Client: The target is a TfoX N-terminal domain-containing protein from Maricaulaceae.

Target sequence: MAYDPDLVDRMEAALVALGQRPERRRMFGGIALMIGGNMSFGTSRDELHVRVGPDQYVAALAKPGAREMDLTGRVMTGWVTVDGPSDLDDEALSAWAKMTTDFVTTLPVK

Starting minibinder: MEKELIKKIIKLIDRYVKNGEDLEKNLEKFRKENNLSKEEFKELVLKAYIEYGRTTDLDEEEFDKLLDAQFPIYKVMEKIDKQ

Backbone model:
Amino acid sequence: MAYDPDLVDRMEAALVALGQRPERRRMFGGIALMIGGNMSFGTSRDELHVRVGPDQYVAALAKPGAREMDLTGRVMTGWVTVDGPSDLDDEALSAWAKMTTDFVTTLPVK
Amino acid sequence: MEKELIKKIIKLIDRYVKNGEDLEKNLEKFRKENNLSKEEFKELVLKAYIEYGRTTDLDEEEFDKLLDAQFPIYKVMEKIDKQ
């Protein structure tokens, strides 16, 4: 399905600016950026899906534009969805990149 | 017929999530055995993926594996698109 390639470029740049070496991986439903083999954030259609982990989850949900991510109708604790991510300015996108980096870099490298 | 095919794909996803069985290989075999078109296969896999995640009790690690399942599914779709 379609995703915004300019947004993916911005997402990648935000992770690189944080010192990460992300890999792009195509998925059935979109595209994800991997850090050490672990999903960080991804996008499909007009949504951004951000892995923030359990410790940051409540704070992430309180941010403007964030909502619970559901997978298949079930809420995914530790993930948030942001609608209209192409409209995020670079500061807002970088803030999401930092949150997912802070969690994902605590995970074992796959 | 559609319902039966969805149930079979759900079993393949479950074996990947629970047991690490090769989902890419099993889905390729399934598509060929059932003579599914590209569009039929994509639709059935999407329905099975959603139904599995909605109806199956999965712990956090198993949900992570269900997310990972999207990679081998994409690989099968990519191969089909090249045909």
């Amino acid at each position: 399905m379609a995703y915004d390639p300019d947004l993916v470029d911005r997402m990648e740049a935000a992770l690189v600016a944080l010192g990460q070496r992300p890999e792009r991986r195509r998925m059935f439903g979109g595209i994800a950026l991997m850090i050490g083999g672990n999903m960080s954030f991804g996008t499909s259609r007009d949504e951004l899906h951000v892995r923030v982990g359990p410790d940051q989850y409540v704070a992430a949900l309180a941010k403007p534009g964030a909502r619970e991510m559901d997978l298949t109708g079930r809420v995914m604790t530790g993930w948030v969805t942001v609608d209209g991510p192409s409209d995020l300015d670079d500061e807002a996108l970088s803030a999401w990149a930092k949150m997912t980096t802070d969690f994902v870099t605590t995970l074992p490298v796959k | 017929m559609e319902k039966e095919l969805i149930k079979k794909i759900i079993k393949l996803i479950d074996r990947y999530v629970k047991n690490g069985e090769d989902l890419e290989k099993n889905l390729e075999k399934f598509r060929k055995e059932n003579n599914l078109s590209k569009e039929e296969f994509k639709e059935l896999v999407l329905k099975a993926y959603i139904e599995y995640g909605r109806t199956t009790d999965l712990d956090e690690e198993e949900f992570d594996k269900l997310l990972d399942a999207q990679f081998p599914i994409y690989k099968v779709m990519e191969k089909i698109d090249k045909q």

Consultant: Every structure and binding effect here is inferred by computation, not observed.

Client: Take the starting binder as the reference. One mutant has lysine in place of Gly53 and Leu58, glutamate in place of Asp57, and arginine in place of Asp68. Gly53 hydrogen-bonds through backbone to target Thr72, Leu58 grazes target Arg74, and the aspartates pair with target Arg74 and Lys110, respectively. Where does it land?

Consultant: Below the reference, with no reliable pose predicted. Added positive charge near those basic target residues may hurt, but no single swap can be blamed.

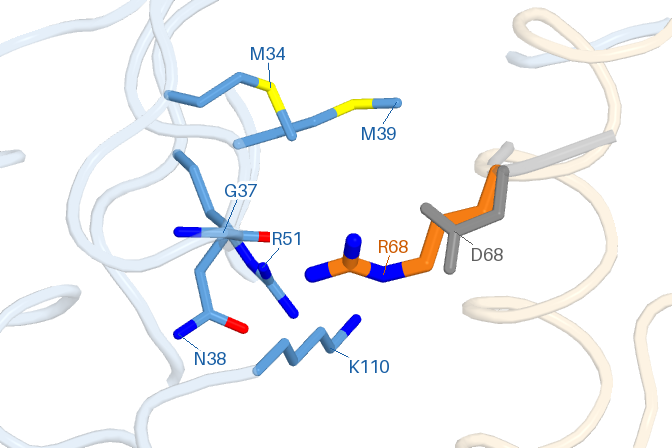
Arginine in place of Asp68 near target Arg51 and Lys110, with old side chains gray, new ones orange and target residues blue. The close-ups each come from a single predicted structure, whose polar contacts are dashed; the text goes by what most predictions agree on, which may be fewer bonds.

Client: What affinity change is expected from just asparagine in place of Asp68, the partner of target Lys110?

Consultant: A decrease, and the predicted pose becomes uncertain. Asparagine is similar in size but neutral, so the salt bridge probably matters.

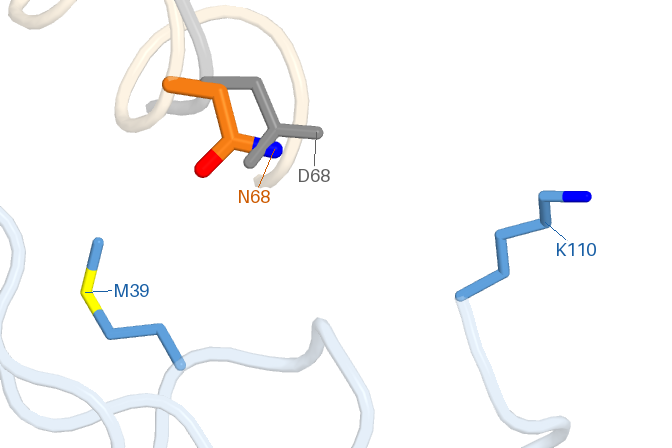
Asparagine in place of Asp68, beside target Met39 and Lys110.

Client: Try lysine in place of Arg54, isoleucine in place of Gln70, and glutamate in place of both Phe63 and Phe71. On the target, Arg54 hydrogen-bonds through backbone to Thr72 and Arg74, Phe63 touches Arg74 and Met76, Gln70 meets Met27, Phe28 and Gly29, and Phe71 covers Arg25, Arg26, Met27, Met34 and Met39. Does this raise binding?

Consultant: It is predicted to, making this the reference. The pose shifts: Glu63 keeps its neighbors and adds a salt bridge to target Arg74, while Glu71 pairs with target Arg26. Ile70 rests on target Phe28 and Leu71, and Lys54 makes little contact. The credit cannot be divided among the swaps.

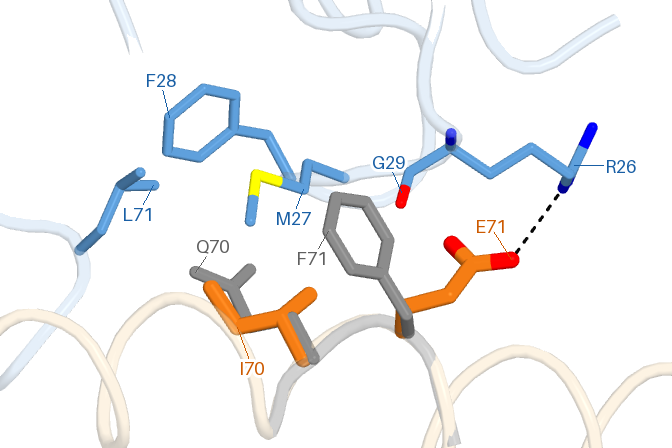
Glutamate in place of Phe71 and isoleucine in place of Gln70, with target Arg26, Met27, Phe28 and Leu71.

Client: Would isoleucine in place of Glu63, which touches target Arg74 and Met76, loosen the hold?

Consultant: Yes, the predicted hold loosens, and no convincing pose emerges. Isoleucine cannot pair with Arg74, which may explain it, although the starting binder docks with an uncharged phenylalanine here.

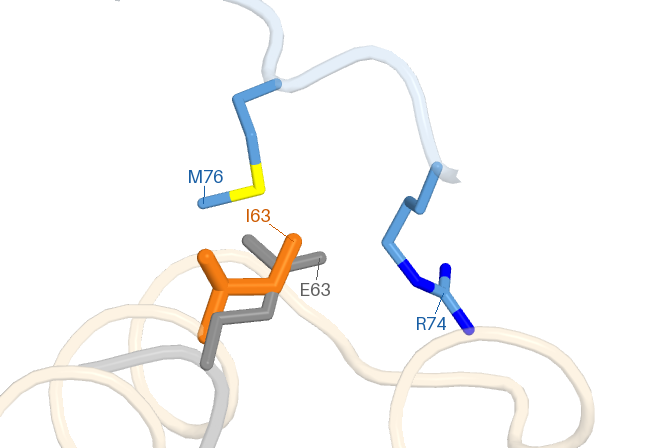
Isoleucine in place of Glu63, near target Arg74 and Met76.

Client: With phenylalanine back in place of Glu71, now paired with target Arg26, is binding weaker or stronger?

Consultant: Stronger, most likely, so this becomes the reference. The modelled ring spreads over target Arg25, Arg26, Met27, Ala32, Met34 and Met39. Burying that largely nonpolar patch seems worth more than the salt bridge, so the earlier gain apparently came despite Glu71.

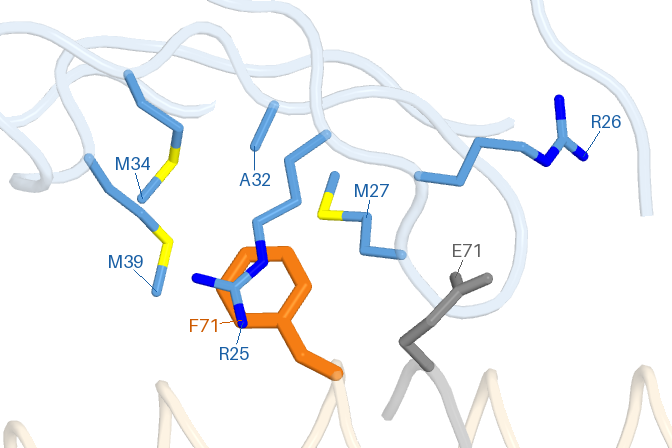
Phenylalanine in place of Glu71, among target Arg26, Met27, Met34 and Met39.

Client: Where does aspartate in place of Phe71, the ring on that patch, land?

Consultant: Far below the reference, by prediction. Asp71 pairs with target Arg26 but abandons the methionines, again suggesting that charge is a poor substitute for coverage here.

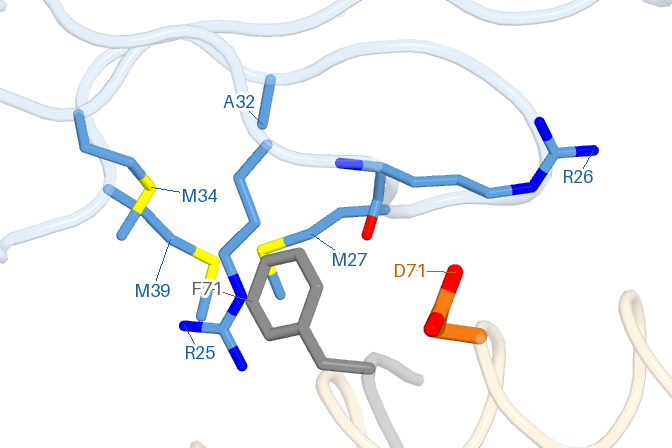
Aspartate in place of Phe71, with target Arg26, Met27, Met34 and Met39.

Client: Ile70 now touches only target Met27. What change is expected from arginine in place of Ile70?

Consultant: A large predicted increase in affinity, giving a new reference. Arg70 lies against target Met27, Phe28 and Leu71, hydrogen-bonds to the backbones of the latter two, and makes a backbone-to-backbone bond with Phe28. Its long stem and polar tip plausibly let it engage both target loops.

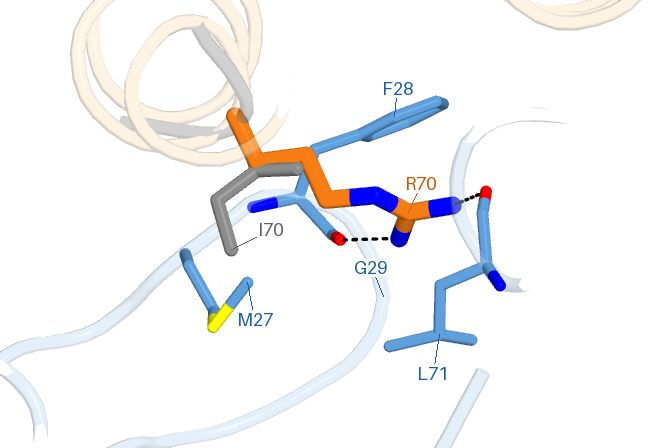
Arginine in place of Ile70, between target Met27, Phe28 and Leu71.

Client: Say whether histidine in place of Tyr49, which leans on target Thr72, raises binding.

Consultant: It doesn't; predicted binding is about flat, and the reference stays. His49 also leans on Thr72, so a smaller ring appears sufficient.

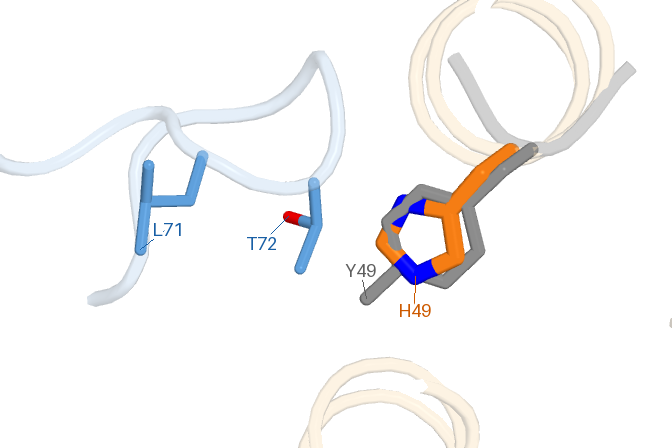
Histidine in place of Tyr49, beside target Leu71 and Thr72.

Client: Met77 sits against target Phe28. Would aspartate in place of Met77 loosen the hold?

Consultant: Yes, greatly, in a prediction that yields no dependable pose. A short, charged side chain is probably a poor cover for that aromatic ring.

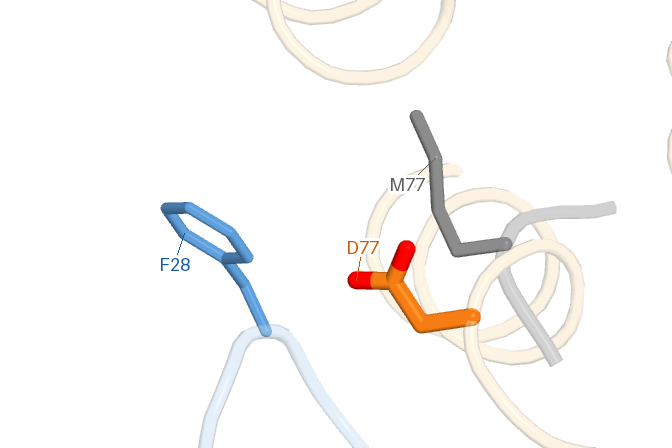
Aspartate in place of Met77, next to target Phe28.

Client: Consider alanine in place of Leu46 and Ile73, histidine in place of Tyr49, and methionine in place of Arg70. Leu46 and Ile73 touch target Phe28, Tyr49 touches target Thr72, and Arg70 spans both loops. Weaker or stronger?

Consultant: Much weaker, most likely, with the modelled placement in doubt. Histidine alone is tolerated, so I suspect thinner packing around Phe28, the missing arginine tip, or both.

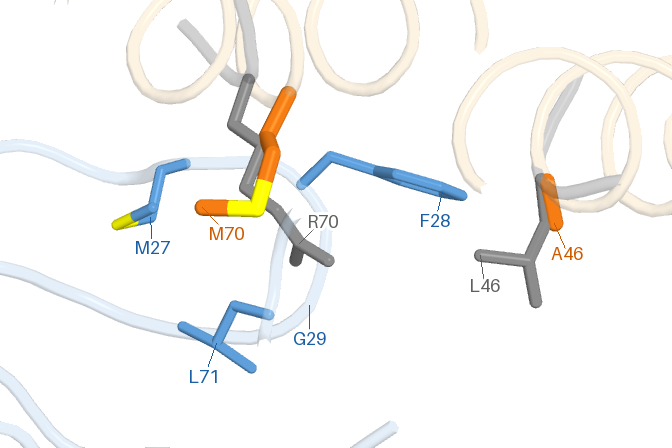
Methionine in place of Arg70 and alanine in place of Leu46, with target Met27, Phe28 and Leu71.

Client: In the reference, Gly53 makes a backbone hydrogen bond with target Arg74. Where does arginine in place of Gly53 land?

Consultant: Far below in the predictions, without a trustworthy pose. A bulky side chain may keep the binder's third helix from nestling against that target loop.

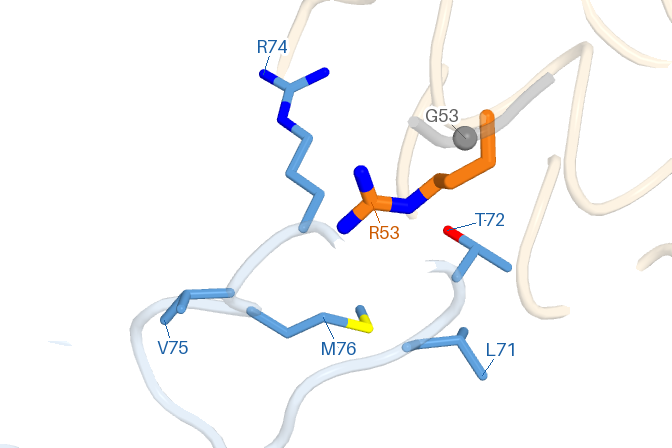
Arginine in place of Gly53, near target Thr72, Arg74 and Met76.

Client: What is the expected change with aspartate in place of Tyr49, the ring against target Thr72?

Consultant: A large drop in predicted affinity. Asp49 hardly reaches Thr72, and binder Ile50 and Leu67 lose some contacts with the same loop. Since histidine serves, a ring here may help seat the loop.

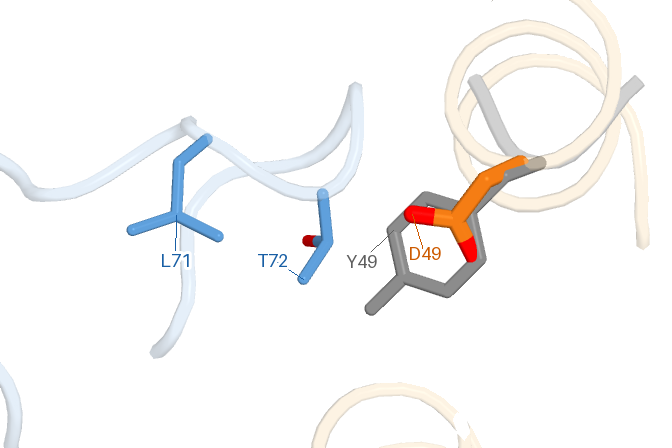
Aspartate in place of Tyr49, beside target Leu71 and Thr72.

Client: Does glutamine in place of Gly53, at that backbone bond to target Arg74, raise binding?

Consultant: No, predicted binding falls sharply and the pose is unresolved. Glutamine is neutral, so crowding explains the Gly53 mutants better than charge alone.

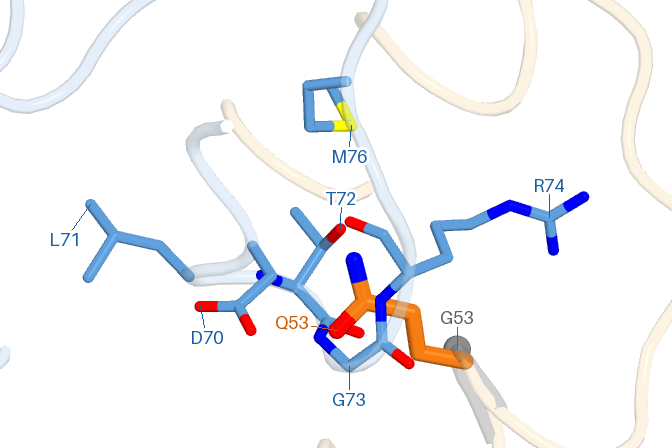
Glutamine in place of Gly53, near target Thr72, Gly73 and Arg74.

Client: Would threonine in place of Arg70, which reaches target Met27, Phe28 and Leu71, loosen the hold?

Consultant: Yes, it loosens in the model. Thr70 keeps only the backbone-to-backbone bond with Phe28, presumably being too short to span the loops.

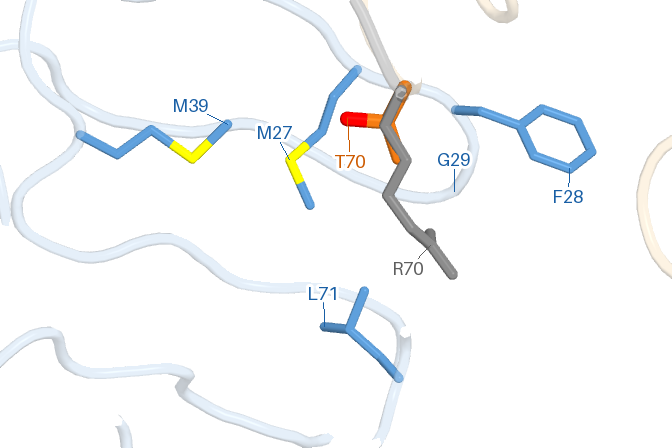
Threonine in place of Arg70, with target Met27, Phe28 and Leu71.

Client: And glycine in place of Arg70, facing those same target residues: weaker or stronger?

Consultant: Weaker, most likely. The same backbone bond survives in the model, which suggests that arginine's advantage comes from its side chain.

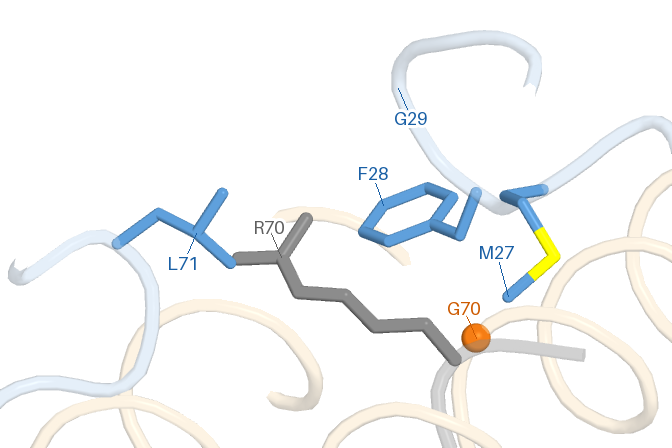
Glycine in place of Arg70, with target Met27, Phe28 and Leu71.

Client: Take phenylalanine in place of Lys42, glutamate in place of Asp64, tyrosine in place of Phe71, and valine in place of Ile73. Lys42 skims target Phe28, Ile73 rests on it, Asp64 pairs with target Arg51, and Phe71 covers the methionine patch. Where does this mutant land?

Consultant: Below the reference, as predicted binding goes. Phe42 and Val73 both touch Phe28, and Glu64 adds a salt bridge to target Lys110. However, Tyr71 keeps only target Arg25 and Met27, and Arg70 lets go of target Leu71. Those losses may outweigh the gains, though no swap is isolated.

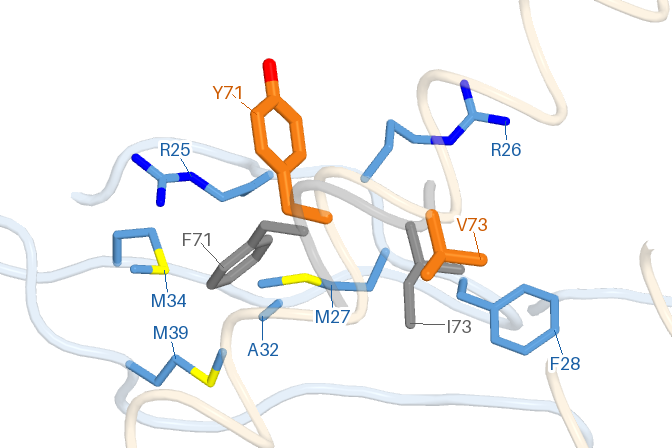
Tyrosine in place of Phe71 and valine in place of Ile73, with target Arg25, Met27, Phe28 and Met34.

Client: Which design is best overall?

Consultant: The one carrying lysine in place of Arg54, glutamate in place of Phe63, and arginine in place of Gln70, with Phe71 restored. It is predicted to bind far better than the start, with a confidently modelled interface.

Final sequence: MEKELIKKIIKLIDRYVKNGEDLEKNLEKFRKENNLSKEEFKELVLKAYIEYGKTTDLDEEEEDKLLDARFPIYKVMEKIDKQ

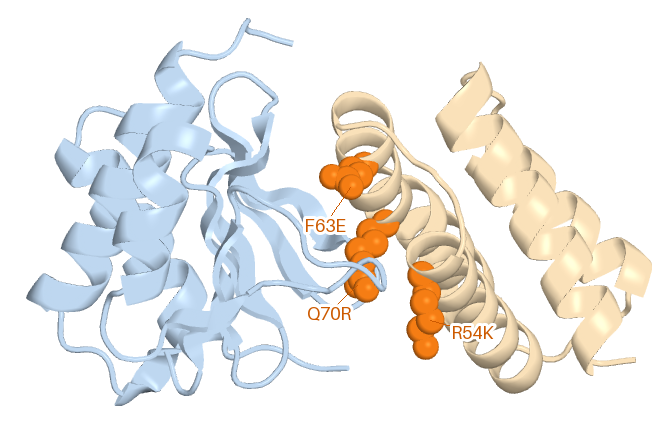
The whole final complex, with the target pale blue, the binder pale orange and side chains that differ from the start as orange spheres.

Client: What does this target want from a binder?

Consultant: The predictions favor a nonpolar center with acidic edges. Binder Phe71 covers target Met27, Met34 and Met39, while Arg70 links the backbones of target Phe28 and Leu71. Binder Met77, alongside Leu46, Ile73 and Tyr74, supplies a hydrophobic seat for Phe28. Leu67 also packs broadly, though it is never varied.

Against the target's Thr72 to Arg74 loop, they favor a ring at binder position 49 and glycine at 53. At the edges, binder Glu63, Asp64 and Asp68 meet target Arg74, Arg51 and Lys110, respectively. They argue against bulk at 53, short side chains at 70, removing the charge at 63 or 68, and acids at 49, 71 or 77, even where an acid gains a salt bridge.